# Designing an antibody against a colicin immunity protein

The target is a colicin immunity protein from Gammaproteobacteria: MNDVQNRRILALLDMLYNTLGNKTTCKVCHKYFILILSVMNNLTINYGTETSPELSGISYEDANALITELILFIEDVDAENHEAYPGHLNEIKRILNFAIAA

The starting antibody Fv, numbered sequentially along each chain: VH: EVQLVESGGGLVQPGGSLRLSCAASGFSISDFVMHWVRQAPGKGLEWVAGIWSSKGSTYYADSVKGRFTISADTSKNTAYLQMNSLRAEDTAVYYCARANLGGYGGFAYWGQGTLVTVSS VL: DIQMTQSPSSLSASVGDRVTITCRASQFVRPFSLAWYQQKPGKAPKLLIYGASSLQSGVPSRFSGSGSGTDFTLTISSLQPEDFATYYCQQTRIRTRTFGQGTKVEIK

Predicted complex (target, then binder):
């Protein structure tokens, strides 16, 4: 991935986290708020202690797919389309687990 | 350099069919969501369809859903719009467009357009 | 679907004038999902602004965008003869995209 993609992914993860956290009466949203927080914490633990995580193991193509997936997830949270959340999380974990493992 | 070239427009009778092509160069269409946008003579822009070929996802405007099919052949780096059950109101210039960064943001790249005329 | 309504539908202005075009969404639109285009007769549209306020590469700095929620604006700070065109806003959600109906700008 390039530097623009890396910054975009981290910004979208943060936006998704805050969007889920702001849905205070949505139990499914709260569940996924905790799950996304766990993903973000794992990135911080595995990629360093000082600054934003660097997602160096992700291809250019996978970075574009992840950016698109994060945008779709935010759109589905806005629409309260709860049925889509597990698929989005699974795709996010699949791509990021490759980056964590590398 | 990024280029998009539409082809396949023409005159067709109501109820007929036509297939448009969008040949892409300078990038792989598998990396982006590809879109069709149309503009009727003297009218505004209308988004028609989009394809995220790497995921196999397609998206359609309500006005064309069930009649139009967007597809891609990544080996030819070409997107297609199959238009069936055409109506007079489908008469427009059809543009191919590319979204930025996996579908985020506006359309920075457009083709020259191809004219479709649906008339008896 | 999200409807995008532009105002005015058309306007005439002199070179050097400040021009403001508005775009109103029927639902909340995130700023990162808002774009503006310029289109001249017989040409494909040209992206001016993405993310509500980010200037596309190669676009003159006299163009600017602002807004959030349901109300967005495009401003041309000092109208030039080459700015004769029709301007469109667009909500840029991945699953559906919706253009405003357009605003025609005529130069006197």
């Amino acid at each position: 991935m390039n530097d623009v993609q890396n910054r975009r992914i981290l910004a979208l993860l943060d936006m998704l986290y805050n969007t889920l956290g702001n849905k205070t009466t949505c139990k499914v949203c709260h569940k996924y708020f905790i799950l996304i927080l766990s993903v973000m914490n794992n990135l911080t633990i595995n990629y360093g202690t000082e600054t934003s995580p660097e997602l160096s193991g992700i291809s250019y193509e996978d970075a574009n797919a992840l950016i698109t997936e994060l945008i779709l997830f935010i759109e589905d949270v806005d629409a309260e389309n709860h049925e889509a959340y597990p698929g989005h999380l699974n795709e996010i974990k699949r791509i990021l687990n490759f980056a964590i493992a590398a | 350099e990024v280029q998009l070239v539409e082809s396949g427009g023409g005159l067709v009778q109501p109820g007929g069919s036509l297939r448009l092509s969008c040949a892409a160069s300078g990038f792989s269409i598998s990396d982006f969501v590809m879109h069709w946008v149309r503009q009727a003579p003297g009218k505004g822009l209308e988004w028609v369809a989009g394809i995220w070929s790497s995921k196999g996802s397609t998206y359609y405007a309500d006005s064309v859903k069930g009649r139009f099919t967007i597809s891609a052949d990544t080996s030819k780096n070409t997107a297609y719009l199959q238009m069936n059950s055409l109506r007079a109101e489908d008469t427009a210039v059809y543009y191919c467009a590319r979204a930025n960064l996996g579908g985020y943001g506006g359309f920075a790249y457009w083709g020259q357009g191809t004219l479709v005329t649906v008339s008896s | 679907d999200i409807q995008m309504t532009q105002s005015p539908s058309s306007l005439s202005a002199s070179v050097g004038d400040r021009v403001t075009i508005t775009c109103r969404a029927s639902q909340f639109v995130r700023p990162f999902s808002l774009a503006w285009y310029q289109q001249k007769p017989g040409k494909a549209p040209k992206l001016l602004i993405y993310g509500a306020s980010s200037l596309q590469s190669g676009v003159p700095s006299r163009f600017s965008g602002s807004g959030s929620g349901t109300d967005f604006t495009l401003t041309i700070s000092s109208l030039q003869p080459e700015d004769f065109a029709t301007y469109y806003c667009q909500q840029t959600r991945i699953r559906t995209r919706t253009f405003g109906q357009g605003t025609k700008v005529e130069i006197k």

All structures and effects described here are model predictions, and none has been checked by experiment.

## The antibody loops along the target's T68 helix

Step 1 makes the swaps VH G103E/Y104V, and predicted affinity is about the same. VH E103 reaches target T68, where glycine made no steady contact. The smaller VH V104 still touches target R8 and I71 and adds I67. These extra contacts bring no clear benefit, so the starting design remains the current lead.

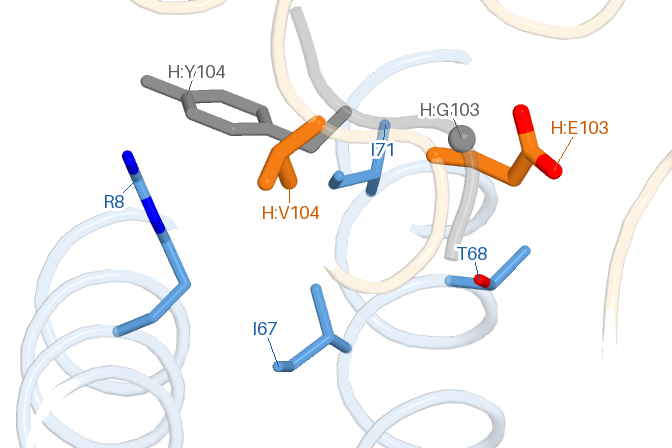
VH G103E/Y104V beside target R8, I67, T68 and I71, with old side chains in gray, new ones in orange and target residues in blue. Each close-up shows one of several predicted models, with close polar atoms joined by dashes; the text follows the consensus of the predictions, so the two can differ.

Step 2 combines VH W52S/L101T with VL I94R and is expected to be a much weaker binder. The variant has no reliable placement on the target. In the lead, VH L101 only grazes the surface, but VH W52 and VL I94 both cover target T68 and L72. Serine and arginine are probably poor substitutes on this largely nonpolar patch.

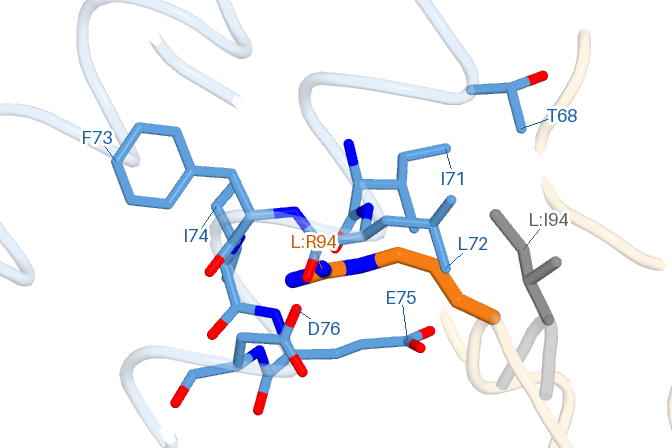
VL I94R laid onto the earlier pose, near target T68, I71, L72 and E75.

With VH D31R/G102P in step 3, predicted affinity is higher. VH D31 held a negative charge close to target E61, and arginine turns that likely repulsion into a salt bridge. VH P102 rests against target N64 and may stiffen CDR-H3. Backbone hydrogen bonds to target N64 and T68 are lost, while VL F32 gains contact with L12 and I74. Either swap could account for the improvement, and both carry forward in the new lead.

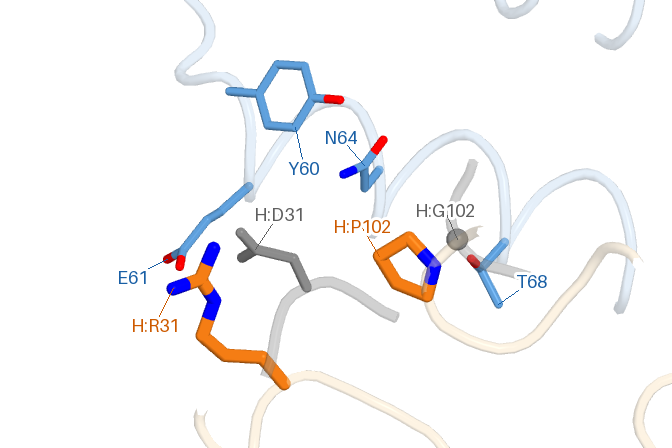
VH D31R/G102P with target Y60, E61, N64 and T68.

## CDR-L1, CDR-L3 and the surface from M15 to D78

Step 4, VH R31K with VL F32Y, lowers predicted affinity. Lysine still touches target E61 and bonds to N64 through its backbone, but the salt bridge is gone. VL Y32 trades target L12 and M15 for L37, perhaps because its hydroxyl fits that greasy spot poorly. The antibody shifts, and VL R30 loses its hydrogen bond to target T19.

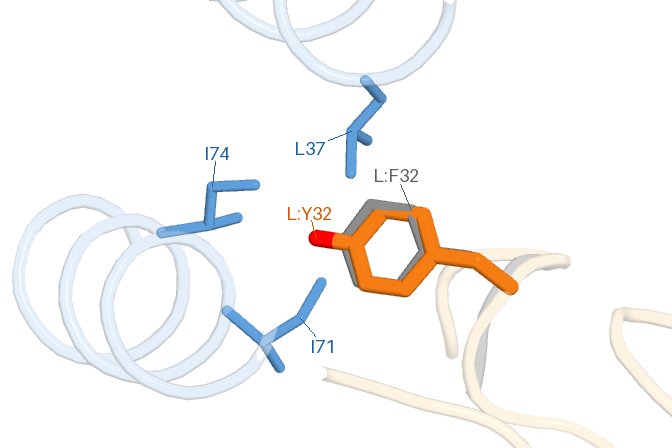
VL F32Y near target L37, I71 and I74, with the old binder laid onto the new pose.

Step 5 introduces VL R30W/I94W, and predicted affinity falls sharply. No convincing complex emerges. In the lead, VL R30 lies against target M15 and I74, hydrogen bonds to T19 and forms a salt bridge with D78. Tryptophan cannot supply that charge, and at VL 94 it may be too bulky for the space beside target T68, I71 and L72.

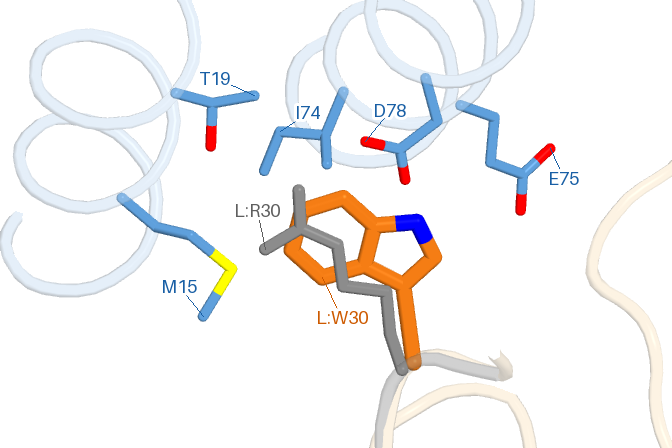
VL R30W laid onto the earlier pose, among target M15, T19, I74, E75 and D78.

VL R30A/I94Y, in step 6, is also expected to be a far weaker binder. Again the antibody finds no dependable position. Alanine has neither the reach nor the charge to pair with target D78, while tyrosine puts another large ring where isoleucine fitted. With both positions changing together, their effects cannot be separated.

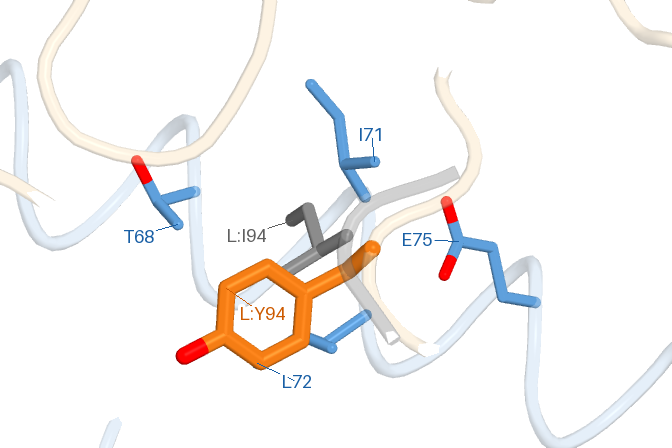
VL I94Y laid onto the earlier pose, beside target T68, I71, L72 and E75.

Step 7 pairs VH N100D/G103L with VL R30Y, and predicted affinity is lower. VH D100 gains a hydrogen bond to target Y60, while VH L103 only brushes N41 and T44. VL Y30 gives up the links to target T19 and D78 and settles against H30, F33 and I74. In the shifted complex VH Y104 also leaves target I67 and I71, so the losses plausibly outweigh the new bond.

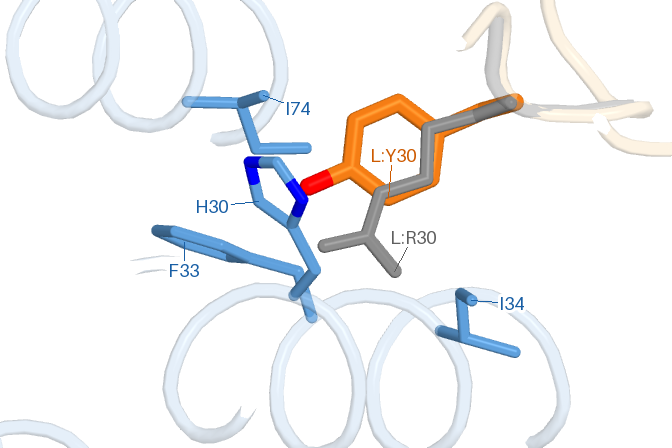
VL R30Y near target H30, F33, I34 and I74, with the old binder laid onto the new pose.

Step 8, VH W52R with VL I94P, is expected to be a weaker binder. Arginine only skims target T68 and L72, which the tryptophan ring covered. VL P94 keeps target I71 and L72 but loses T68 and the backbone hydrogen bond to E75, consistent with proline having no backbone NH to donate. The antibody moves, and the bond from VL R30 to target T19 breaks.

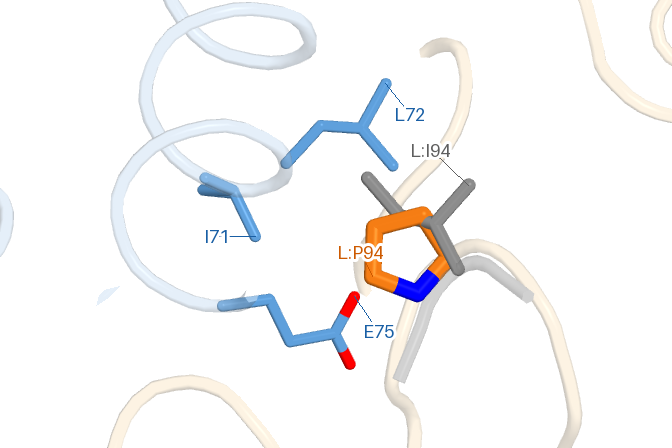
VL I94P near target I71, L72 and E75, with the old binder laid onto the new pose.

For VL S33T/R93Y in step 9, predicted affinity is much lower. VL 33 loses only a faint contact with target E75, and VL Y93 stays against E75 while adding a hydrogen bond to D78. The complex shifts and VL F32 leaves target I71. Removing a positive charge from this acidic area may matter, but the contacts alone do not explain so large a drop.

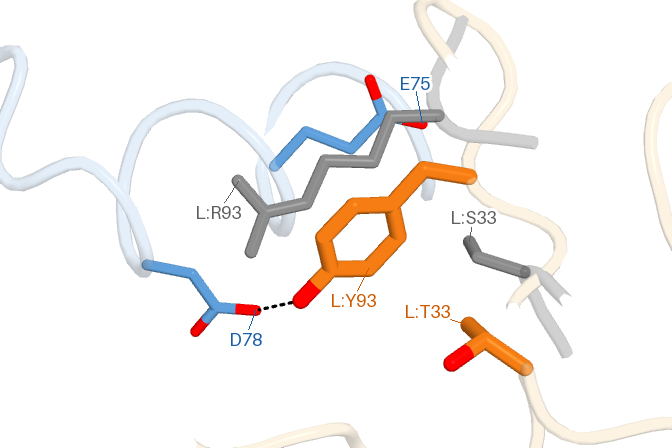
VL S33T/R93Y beside target E75 and D78.

Step 10 tries VL R30Y/P31S, and predicted affinity declines. VL 31 has no steady target contact before or after, although its proline may shape the loop. VL Y30 lies against target I34 and I74 without bonding to T19 or D78, and VL F32 slides off L12 and M15. VL R93 takes over a salt bridge to target D78, apparently without making up the difference.

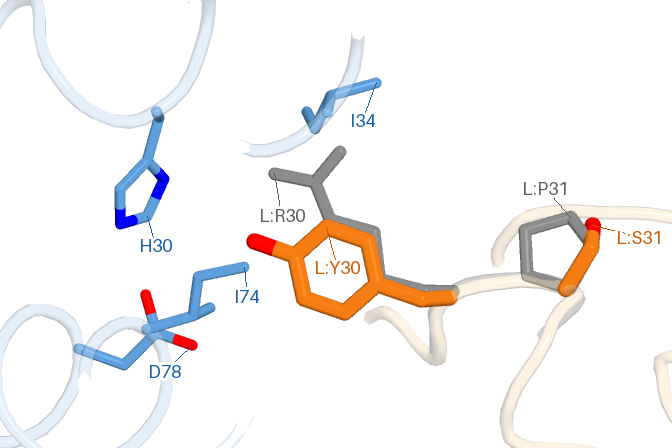
VL R30Y/P31S near target H30, I34, I74 and D78, with the old binder laid onto the new pose.

Step 11 combines VH G103P with VL R95K and is expected to give a weaker binder. Proline makes fuller contact with target T68 than glycine did. Lysine still touches target L72 but loses the salt bridge to D76. As in step 4, keeping the positive charge does not keep the ion pair, possibly because arginine's longer, broader tip reaches the acid more easily.

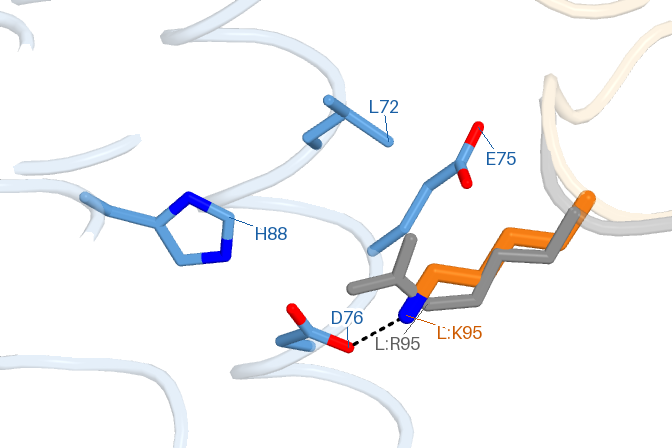
VL R95K among target L72, E75, D76 and H88.

Predicted affinity is far lower in step 12, with VL R30Y/R93N/R95I. The antibody cannot be placed with any certainty. In the lead, these arginines meet target D78, E75 and D76, respectively. Replacing them all with neutral residues probably strips away much of the light chain's attraction to this acidic stretch.

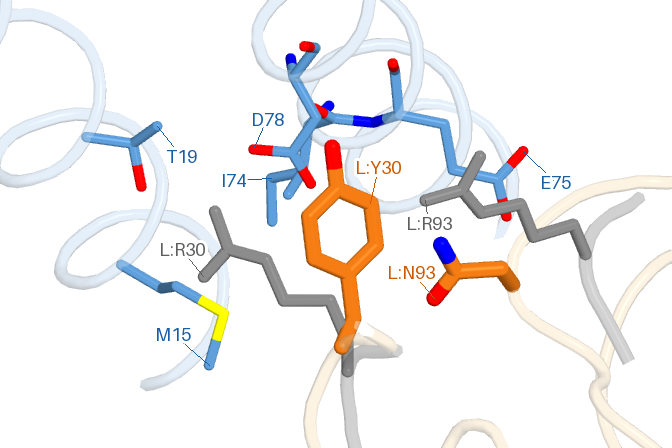
VL R30Y/R93N laid onto the earlier pose, near target M15, T19, I74, E75 and D78.

## CDR-H3 and the neighbouring loops

Step 13 joins VH Y104F to VL R30Y/I94P, and the result is expected to be a much weaker binder. VH F104 keeps the tyrosine's contacts with target I67 and I71. VL Y30 hydrogen bonds to target H30 in place of T19 and loses D78, while VL P94 again lacks the backbone bond to E75. VL F32 is displaced from target L12, M15 and I74, which makes the light-chain swaps the likelier cause.

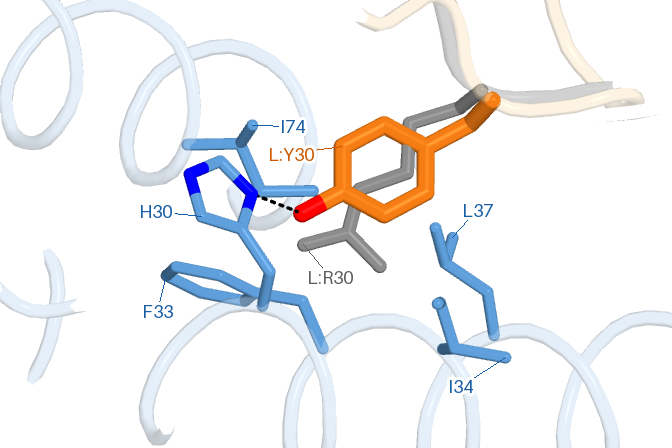
VL R30Y near target H30, F33, I34, L37 and I74, with the old binder laid onto the new pose.

In step 14, VH R31N/P102H with VL I94L lowers predicted affinity greatly. VL L94 preserves the isoleucine's contacts, including the backbone bond. However, VH N31 cannot form a salt bridge with target E61, and VH H102 leaves N64 for I45. The antibody shifts, and CDR-L1 loses target L12, M15 and T19. The heavy-chain swaps look more responsible, though leucine is not tested alone.

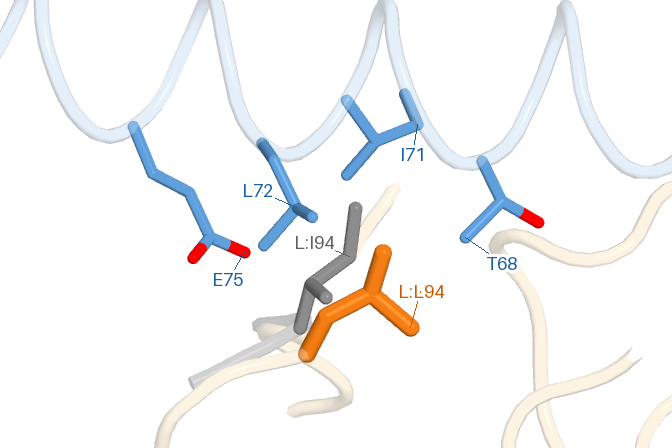
VL I94L beside target T68, I71, L72 and E75, with the old binder laid onto the new pose.

Step 15 makes the swaps VH N100D/L101Y/Y104F, and predicted affinity is much higher. Neither VH 100 nor 101 held a steady contact before. Now VH D100 hydrogen bonds to target Y60, and VH Y101 lies across N64, I67, T68 and I71, with a backbone bond to N64. VH F104 moves from target I67 and I71 to R8 and L12, and VH R31 gains a salt bridge with D62.

The tyrosine seems to take over the helix face and free the phenylalanine to cover neighbouring surface. N100D and Y104F each appeared earlier in variants predicted to be weaker, but alongside VL R30Y, so no single swap can be credited. All three are kept in the new lead.

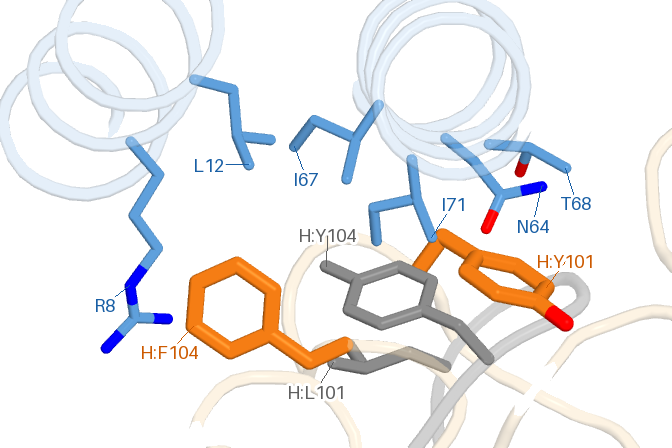
VH L101Y/Y104F with target R8, L12, N64, I67, T68 and I71.

## What this target wants from a binder

The best design overall comes from step 15. It carries VH D31R/N100D/L101Y/G102P/Y104F with an unchanged VL, and is expected to be a much stronger binder than the starting antibody.

Its sequence is: VH: EVQLVESGGGLVQPGGSLRLSCAASGFSISRFVMHWVRQAPGKGLEWVAGIWSSKGSTYYADSVKGRFTISADTSKNTAYLQMNSLRAEDTAVYYCARADYPGFGGFAYWGQGTLVTVSS VL: DIQMTQSPSSLSASVGDRVTITCRASQFVRPFSLAWYQQKPGKAPKLLIYGASSLQSGVPSRFSGSGSGTDFTLTISSLQPEDFATYYCQQTRIRTRTFGQGTKVEIK

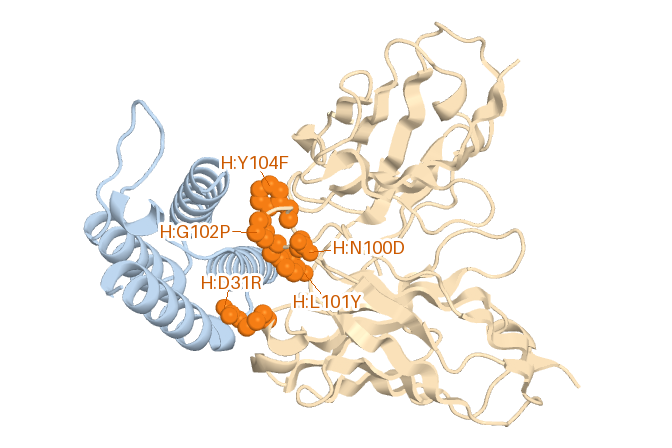
The whole final complex, with the target in pale blue, the binder in pale orange and side chains that differ from the start as orange spheres.

The predictions favor a nonpolar centre flanked by positive charges. In the centre, aromatic VH W52 and Y101 and compact, aliphatic VL I94 cover target I67, T68, I71 and L72 between them. VL F32 and VH F104 extend that cover toward target L12, M15 and R8. VH P102 sits against target Y60 and N64, and VH D100 adds a hydrogen bond to Y60.

Around the edge, the favored designs meet acids with basic side chains: VH R31 at target E61 and D62, VH K55 at E69, and VL R30, R93 and R95 at D78, E75 and D76.

The predictions argue against replacing VL R30, since every variant without it fares worse. They also discourage lysine in place of the arginines at VH 31 and VL 95, serine or arginine at VH 52, tyrosine at VL 32 or 93, and large rings, charge or proline at VL 94. Because every step changes several residues, these preferences remain inferences from combinations.